Scientist: The target is a DUF458 domain-containing protein from Bacillota.

Target sequence: MIFFSPTEGQLSLEELMQTLANYVLEQPEAKYKLIIGTDSQTTAQSTHFVTAIVAHRVGKGGRFFIRHQHQRPMFSLRQKLIHETALSLETITKVQAELLAHDLLFNYDLEVHVDAGHRGATRELIRDLVGLVITSGFTAKVKPDSFAASSVADRFTR

Starting minibinder: RRRRFSRRSKRIARRFARRQRRALDELEEIARKFLKRDGSDDDDDEADAEIEEFFRDFRALLQ

Computed backbone of the complex, before any changes:
Amino acid sequence: MIFFSPTEGQLSLEELMQTLANYVLEQPEAKYKLIIGTDSQTTAQSTHFVTAIVAHRVGKGGRFFIRHQHQRPMFSLRQKLIHETALSLETITKVQAELLAHDLLFNYDLEVHVDAGHRGATRELIRDLVGLVITSGFTAKVKPDSFAASSVADRFTR
Amino acid sequence: RRRRFSRRSKRIARRFARRQRRALDELEEIARKFLKRDGSDDDDDEADAEIEEFFRDFRALLQ
Repeated sequence: MIFFSPTEGQLSLEELMQTLANYVLEQPEAKYKLIIGTDSQTTAQSTHFVTAIVAHRVGKGGRFFIRHQHQRPMFSLRQKLIHETALSLETITKVQAELLAHDLLFNYDLEVHVDAGHRGATRELIRDLVGLVITSGFTAKVKPDSFAASSVADRFTR
Repeated sequence: RRRRFSRRSKRIARRFARRQRRALDELEEIARKFLKRDGSDDDDDEADAEIEEFFRDFRALLQ
């Protein structure tokens, strides 16, 4: 699993964990969130998924990391939302396991952003996806509250 | 000290891998609920193939 940071370039999962540990050590008394969201863009050639990991020091800004994946073109909004949720759940579950292994789990509140609103044709699908995120043990946010991670992901899919 | 972290890390990784598999199995069930095809006779084989290709790609995320 490979991540990209504007500050640190390409990172392995272990290097990401070291960065998250060092971030807490800068201000151990602060509150931290780790926010994960995935967005996608489809062209005639491919669907590009971007998973953003945002490490946020509450009230003080943050750092972000990106995971890229490409798939064959996928035009169905439902298929894209399901695949985005799978990528977010894979990423946050592996990161949560590593946070526990590095004794950092209690420093970071974990949150998944689903890049969709409660209204429209996908409303019932979004409800089921949010339910799965919650029963997987994570805080879930949808639009309009899901802006931070999805804004990062959207920027790198265009 | 490193050996203790490695054994603990392996136990944690196995526990979370099981959690991840269960979550992705449930997500597959959601996908089947919301991706079922319409009742078009001429498109049945192509629609079935597209759905199976989607699940093939989806299951590849587990690897």

Colleague: All structures and outcomes here are computed, with no affinity measured.

Scientist: Do Ser9 to Thr, Arg19 to Gln and Leu61 to Phe in the binder weaken binding?

Colleague: Yes, the mutant is predicted to be weaker, so the starting design remains the reference. Thr9 reaches target Leu100, and Phe61 settles against target Arg67, Gln69, Leu87 and Glu90. But Gln19 lacks arginine's hydrogen bonds to target Gln96 and Ser136, and binder Arg8 loses its salt bridge to target Asp103. Those losses may outweigh the added packing.

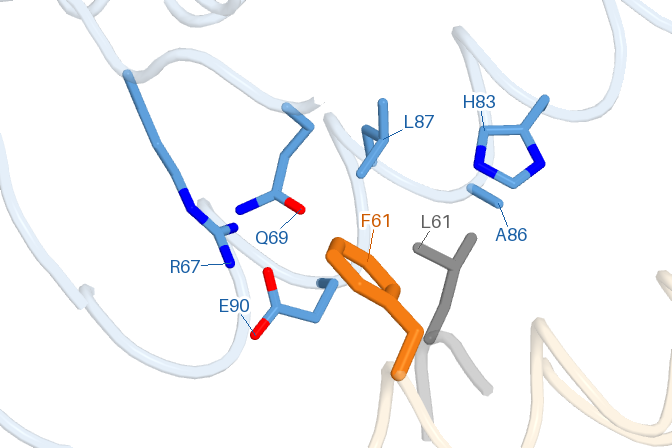
Leu61 to Phe near target Arg67, Gln69, Leu87 and Glu90, with the old side chain gray, the new one orange and target residues blue. Each close-up shows one of several predicted models, with close polar atoms joined by dashes; the description keeps to bonds found in a majority of the models.

Scientist: Phe16 to Thr, Gln20 to Asn and Glu53 to Gln: gain, loss or wash?

Colleague: A large predicted loss, with no reliable binding mode. Phe16 covers target Thr93, Gln96, Ala97 and Leu100, while Gln20 meets target Glu90 and Glu53 meets target Arg72. Two shorter side chains and a lost charge could loosen all three spots.

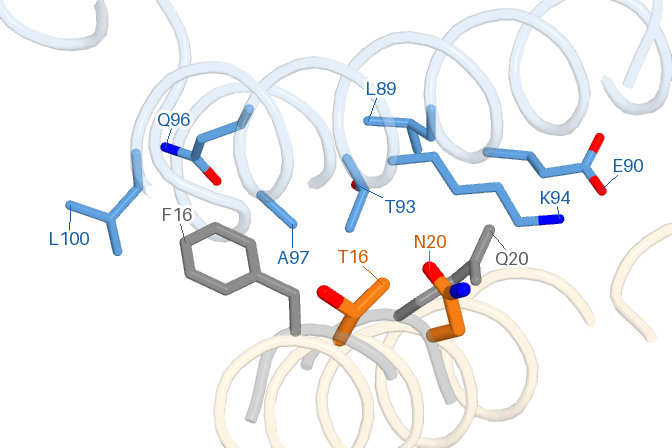
Phe16 to Thr and Gln20 to Asn near target Glu90, Thr93, Gln96 and Leu100.

Scientist: After Ser9 to Tyr, Leu27 to Arg and Phe34 to Leu, how does the binder compare?

Colleague: It is predicted to bind far worse, and its placement is uncertain. Leu27 sits among target Ile82, Ala86 and Leu132. Burying a charge in that nonpolar patch is probably costly, though the other swaps may contribute.

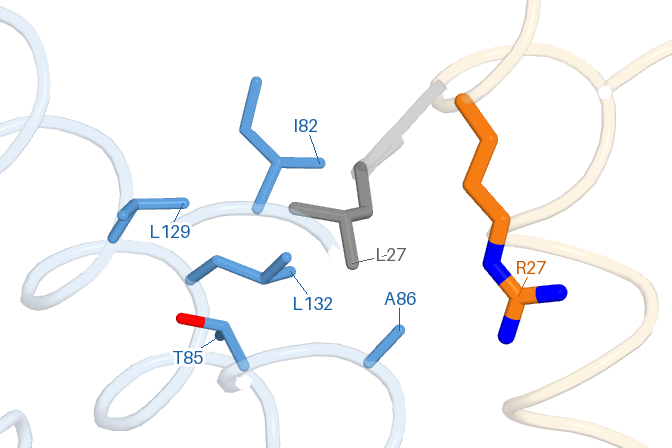
Leu27 to Arg, overlaid on the reference pose, near target Ile82, Ala86 and Leu132.

Scientist: Would Phe16 to Arg with Phe34 to Glu make a weaker binder?

Colleague: Much weaker in the prediction, with no trustworthy complex. Both swaps replace a ring with a charge. Arg16 would face target Ala97 and Leu100, and Glu34 could be repelled by target Glu124 and Asp128, which Phe34 lies against.

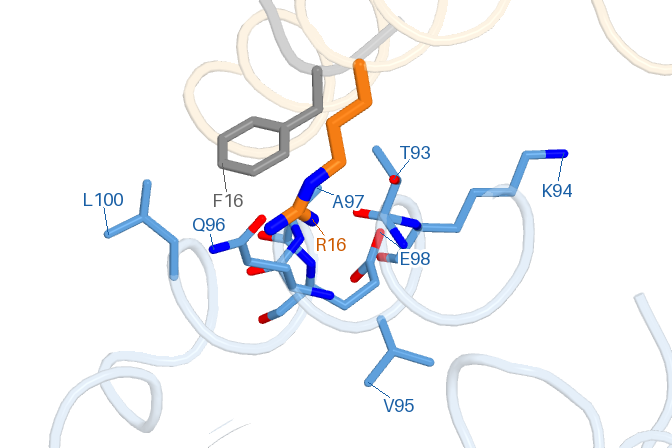
Phe16 to Arg, overlaid on the reference pose, near target Thr93, Gln96, Ala97 and Leu100.

Scientist: Quick check on Arg19 to Phe, Asp57 to Thr and Phe58 to Asp: gain, loss or wash?

Colleague: A heavy computed loss, without a dependable pose. Phe19 cannot make arginine's hydrogen bonds, Thr57 cannot keep the salt bridge to target Arg72, and Asp58 puts a charge where a ring covers target Ala86. Any of these could be responsible.

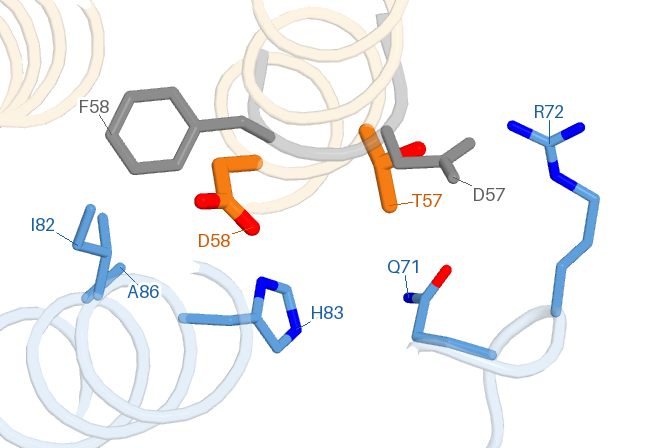
Phe58 to Asp and Asp57 to Thr near target Arg72, Ile82 and Ala86.

Scientist: How does the mutant with Leu24 to Met and Leu27 to Phe compare?

Colleague: Its predicted binding is far worse, with no clear docking position. Leu24 only grazes target Ala86, while Leu27 occupies the nonpolar patch. Both replacements stay hydrophobic, and the contacts don't explain the drop.

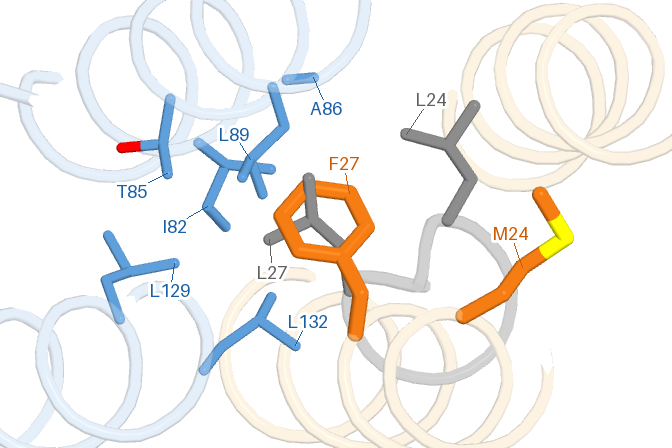
Leu27 to Phe and Leu24 to Met near target Ile82, Ala86 and Leu132.

Scientist: Is binding weaker with Leu27 to Phe, Leu35 to Met and Phe58 to Leu?

Colleague: Yes, far weaker as modelled, and again the pose is unresolved. Leu35 rests on target Arg78, Gln79 and Ile82, and Phe58 on target Ala86. Reshaping three neighboring contacts together may spoil the fit.

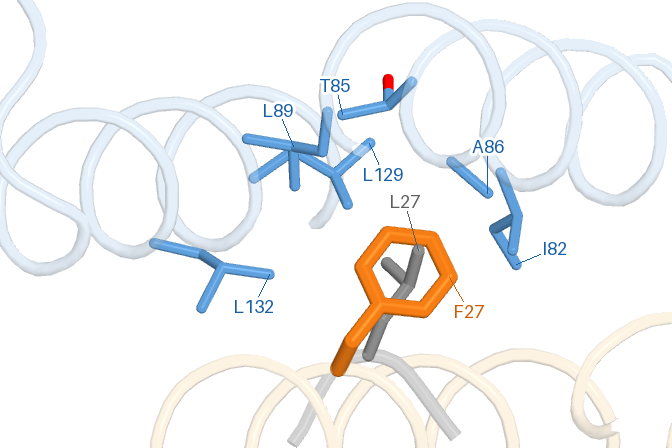
Leu27 to Phe near target Ile82, Thr85, Ala86 and Leu132.

Scientist: Ser9 to Lys, Leu27 to Phe and Phe34 to Ala: gain, loss or wash?

Colleague: A predicted gain, and all three swaps enter the reference. Phe27 keeps leucine's partners and adds target Thr85, Leu89 and Leu129. Lys9 lies along target Leu100 and takes over the Asp103 salt bridge from binder Arg8. Ala34 still touches target Leu125, and its backbone hydrogen-bonds to target Arg78. Both earlier Phe27 mutants retain Phe34, so shrinking that residue may let the new ring settle, though no swap is isolated.

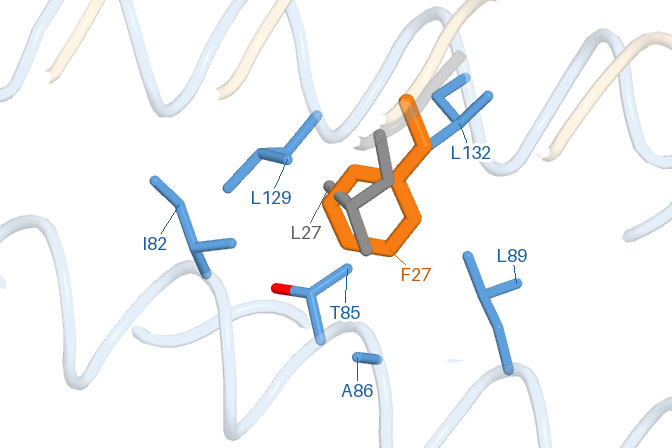
Leu27 to Phe among target Ile82, Thr85, Ala86, Leu89, Leu129 and Leu132.

Scientist: Following Arg3 to Glu, Ala23 to Glu, Phe54 to His and Leu62 to His, where does the binder stand?

Colleague: Far below the reference in predicted binding, with no credible pose. Phe54 contacts target Met74, Gln79 and Ile82, and Leu62 contacts target Ala86, so the more polar histidines may weaken the second helix's grip. Glu23 also brings a charge close to target Leu132.

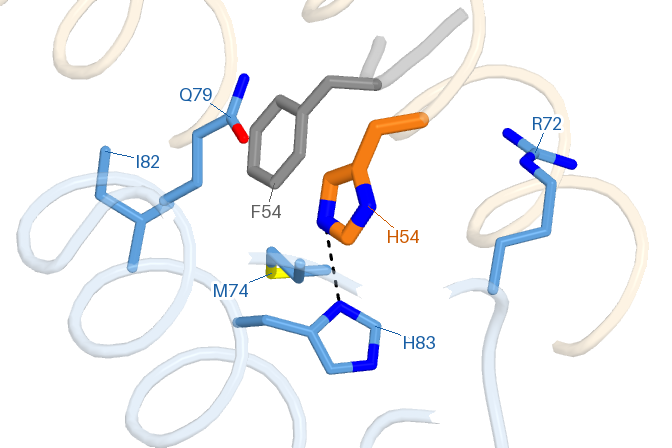
Phe54 to His near target Met74, Gln79 and Ile82.

Scientist: Do Arg19 to Thr, Asp38 to Glu and Glu53 to His weaken it?

Colleague: No, it is predicted to be about equivalent, and the reference stays. Thr19 keeps target Ser136 but loses Gly137, and His53 gives up the salt bridge to target Arg72. The longer Glu38 hydrogen-bonds to target Ser76 and touches Arg78, perhaps compensating.

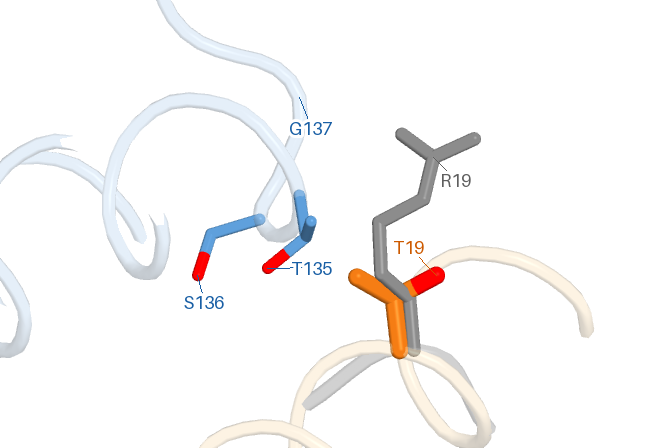
Arg19 to Thr near target Thr135, Ser136 and Gly137.

Scientist: Gain, loss or wash for Phe16 to Ile, Glu26 to Arg, Asp38 to Glu and Glu46 to Ala?

Colleague: A computed gain, making this the reference. The contacts don't readily explain it. Ile16 keeps target Gln96 but loses Leu100 and Leu105, Arg26 keeps target Leu132 but loses a hydrogen bond to Thr135, and Glu38 and Ala46 make no lasting contact. A positive charge at 26 may suit nearby target Asp128 better.

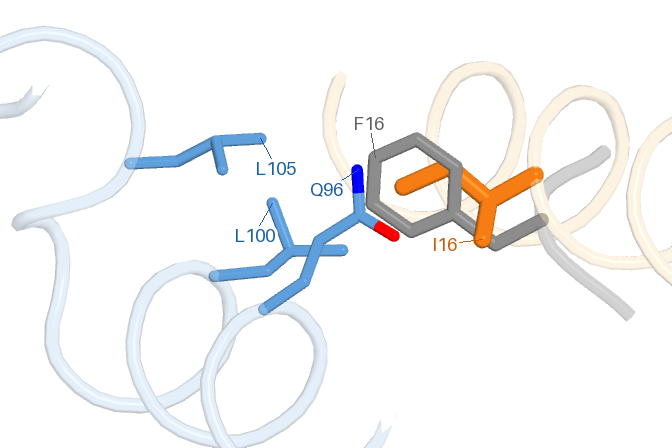
Phe16 to Ile near target Gln96, Leu100 and Leu105.

Scientist: How does the binder fare after Ile16 to Gln and Phe27 to Trp?

Colleague: It is expected to bind far worse. Gln16 still touches target Gln96. Trp27 hydrogen-bonds to the backbone of target Ile82 but loses Thr85, Leu89 and Leu129, suggesting that the larger ring cannot sit as deeply. The polar swap at 16 may cost something too.

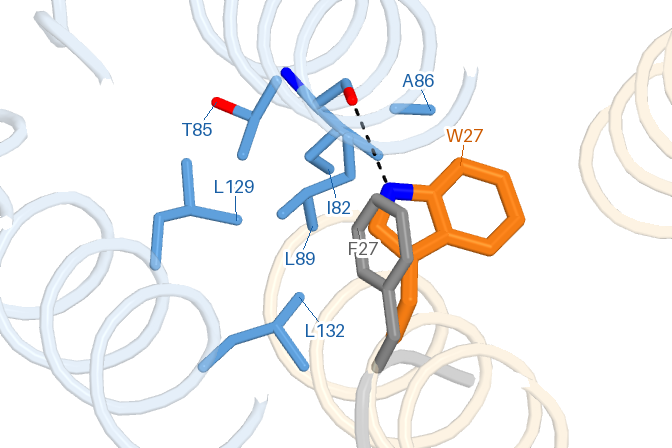
Phe27 to Trp near target Ile82, Thr85, Ala86, Leu89, Leu129 and Leu132.

Scientist: Is it a weaker binder with Arg3 to Asn, Lys9 to Arg, Phe27 to Pro and Ala34 to Glu?

Colleague: Yes, predicted to be much weaker, with no convincing placement. Proline removes the ring from the hydrophobic pocket and probably disrupts the first helix. Glu34 also puts a charge beside target Leu125.

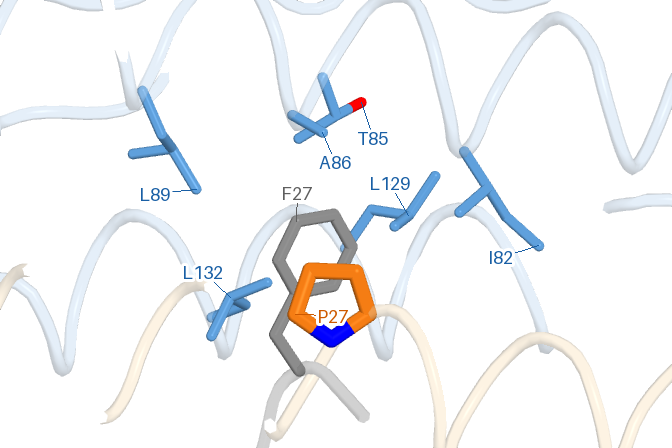
Phe27 to Pro near target Ile82, Leu89, Leu129 and Leu132.

Scientist: Arg8 to Thr, Ala13 to Gln and Ile30 to Lys: gain, loss or wash?

Colleague: A predicted loss, and the binder shifts. Gln13 reaches target Leu100, and Thr8 loses only a faint contact with target Phe106. Ile30 presses against target Asp128, whereas Lys30 hardly reaches it despite the opposite charge. Compact nonpolar packing may matter more there.

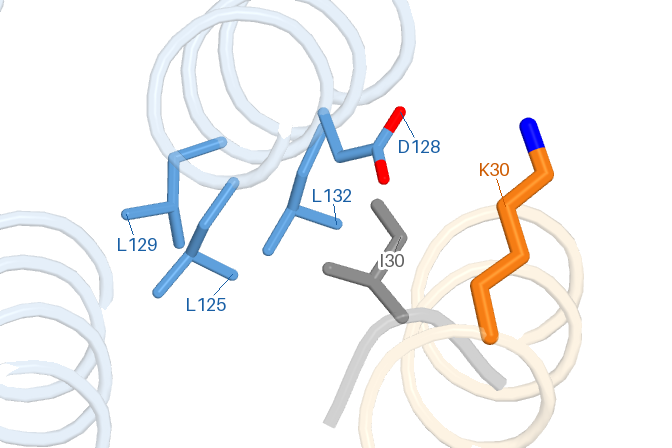
Ile30 to Lys near target Leu125, Asp128, Leu129 and Leu132.

Scientist: Following Ala31 to Thr and Leu61 to Ser, how does it compare?

Colleague: It is predicted to bind better and becomes the reference. Thr31 touches target Ile82, as alanine does. Leu61 only brushes target Glu90 and Lys94, but Ser61 hydrogen-bonds to Glu90 and, through its backbone, to Lys94. A small polar residue plausibly suits this charged edge, though Thr31 may share the credit.

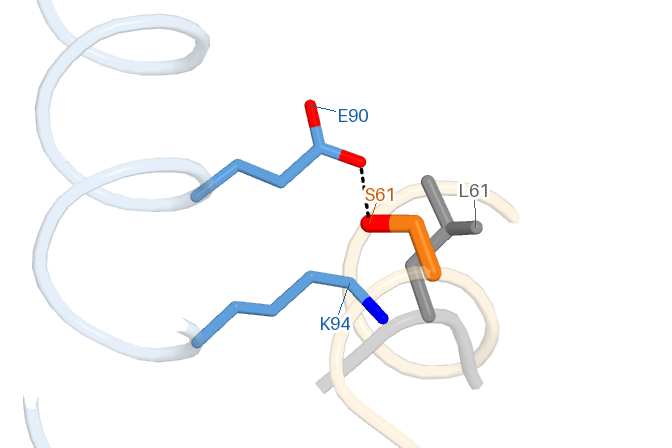
Leu61 to Ser near target Glu90 and Lys94.

Scientist: Would Lys9 to Arg, Ile16 to Leu and Ala23 to Val weaken binding?

Colleague: No, the prediction is about level, so none is kept. Arg9 stays on target Leu100 but loses lysine's bonds to Asp103 and the Ala101 backbone. Leu16 keeps target Gln96. Val23 adds target Leu132 and Thr135, which may offset the loss at 9.

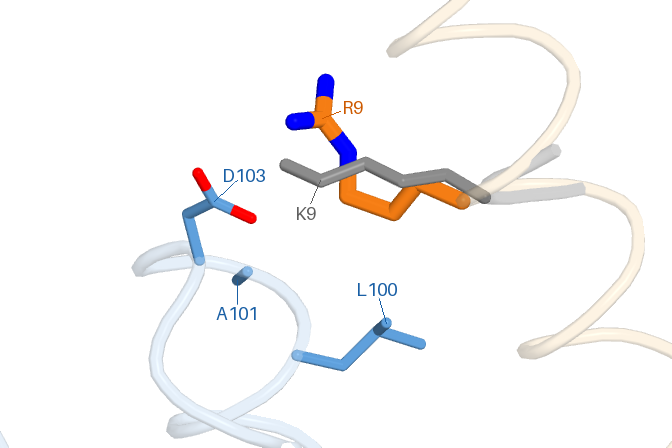
Lys9 to Arg near target Leu100, Ala101 and Asp103.

Scientist: Ile16 to Leu with Arg37 to Pro: gain, loss or wash?

Colleague: A large modelled loss, with the binder docked differently. Leu16 leaves target Gln96, and position 37 moves from skimming target Arg78 to skimming Arg72. Since the previous mutant tolerates Leu16, the likelier cause is proline distorting the first helix.

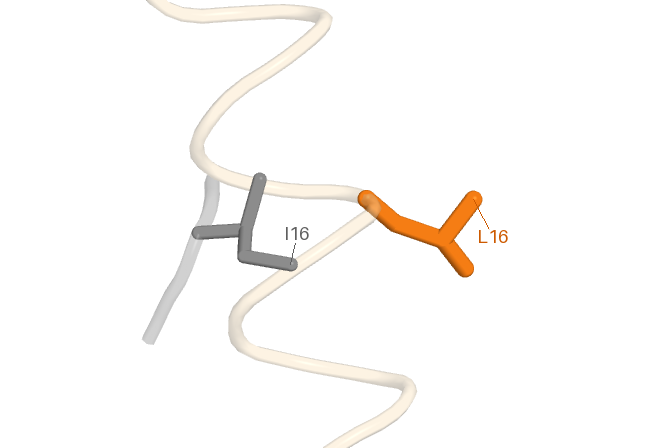
Ile16 to Leu, with the old binder overlaid on the new pose and no target residue near enough to draw.

Scientist: How does it compare after Lys9 to Ile, Ile12 to Phe and Phe27 to Asn?

Colleague: Predicted binding is far worse, with no reliable pose. Asn27 is small and polar for a hydrophobic pocket, and Ile9 cannot form the salt bridge. Phe12 might also crowd target Leu100 and Phe106, where Ile12 sits.

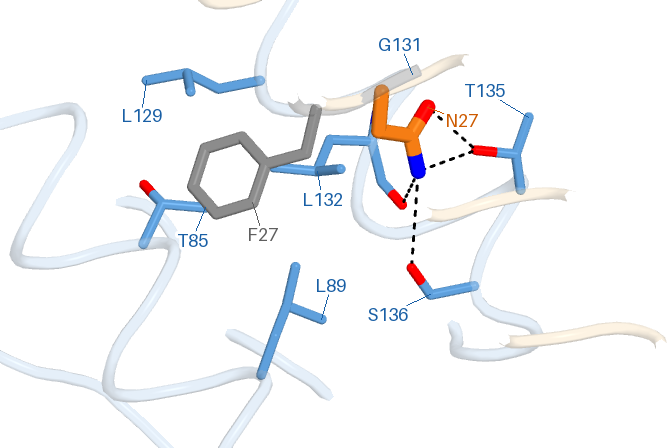
Phe27 to Asn near target Thr85, Leu89, Leu129 and Leu132.

Scientist: Which design is best overall?

Colleague: The reference carrying Lys9, Ile16, Arg26, Phe27, Thr31, Ala34, Glu38, Ala46 and Ser61. It is predicted to bind far better than the start, with a confidently modelled interface.

Final sequence: RRRRFSRRKKRIARRIARRQRRALDRFEEITRKALKREGSDDDDDAADAEIEEFFRDFRASLQ

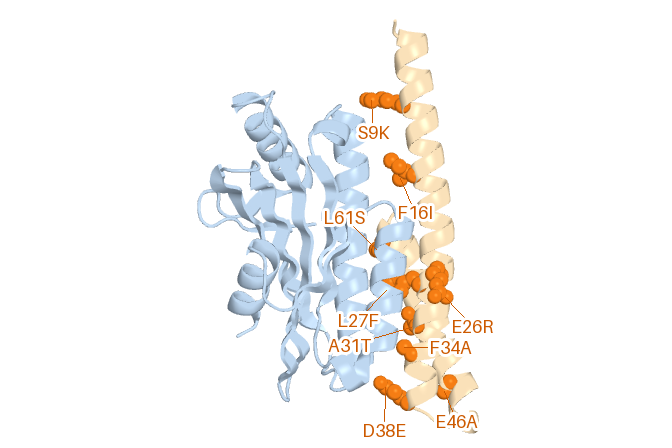
The final complex, with the target pale blue, the binder pale orange and side chains that differ from the start as orange spheres.

Scientist: What does this target want from a binder?

Colleague: The predictions favor Phe27 in the pocket formed by target Ile82, Thr85, Ala86, Leu89, Leu129 and Leu132, together with a small residue at 34 and nonpolar Ile30 and Leu35 nearby. Binder Ile12 and Ile16 extend the packing to target Leu100, Phe106 and Gln96. On the second helix, hydrophobic Phe54, Phe58 and Leu62 cover the stretch from target His83 to Thr93.

Around the rim, they favor matched polar groups: Lys9 for target Asp103, Arg26 and Lys33 for target Asp128, and Ser61 for target Glu90. They disfavor proline in the first helix, tryptophan or polar residues at 27, and charged or polar replacements at 16, 30, 54 and 58. Since the swaps come in groups, each single-position preference remains an inference.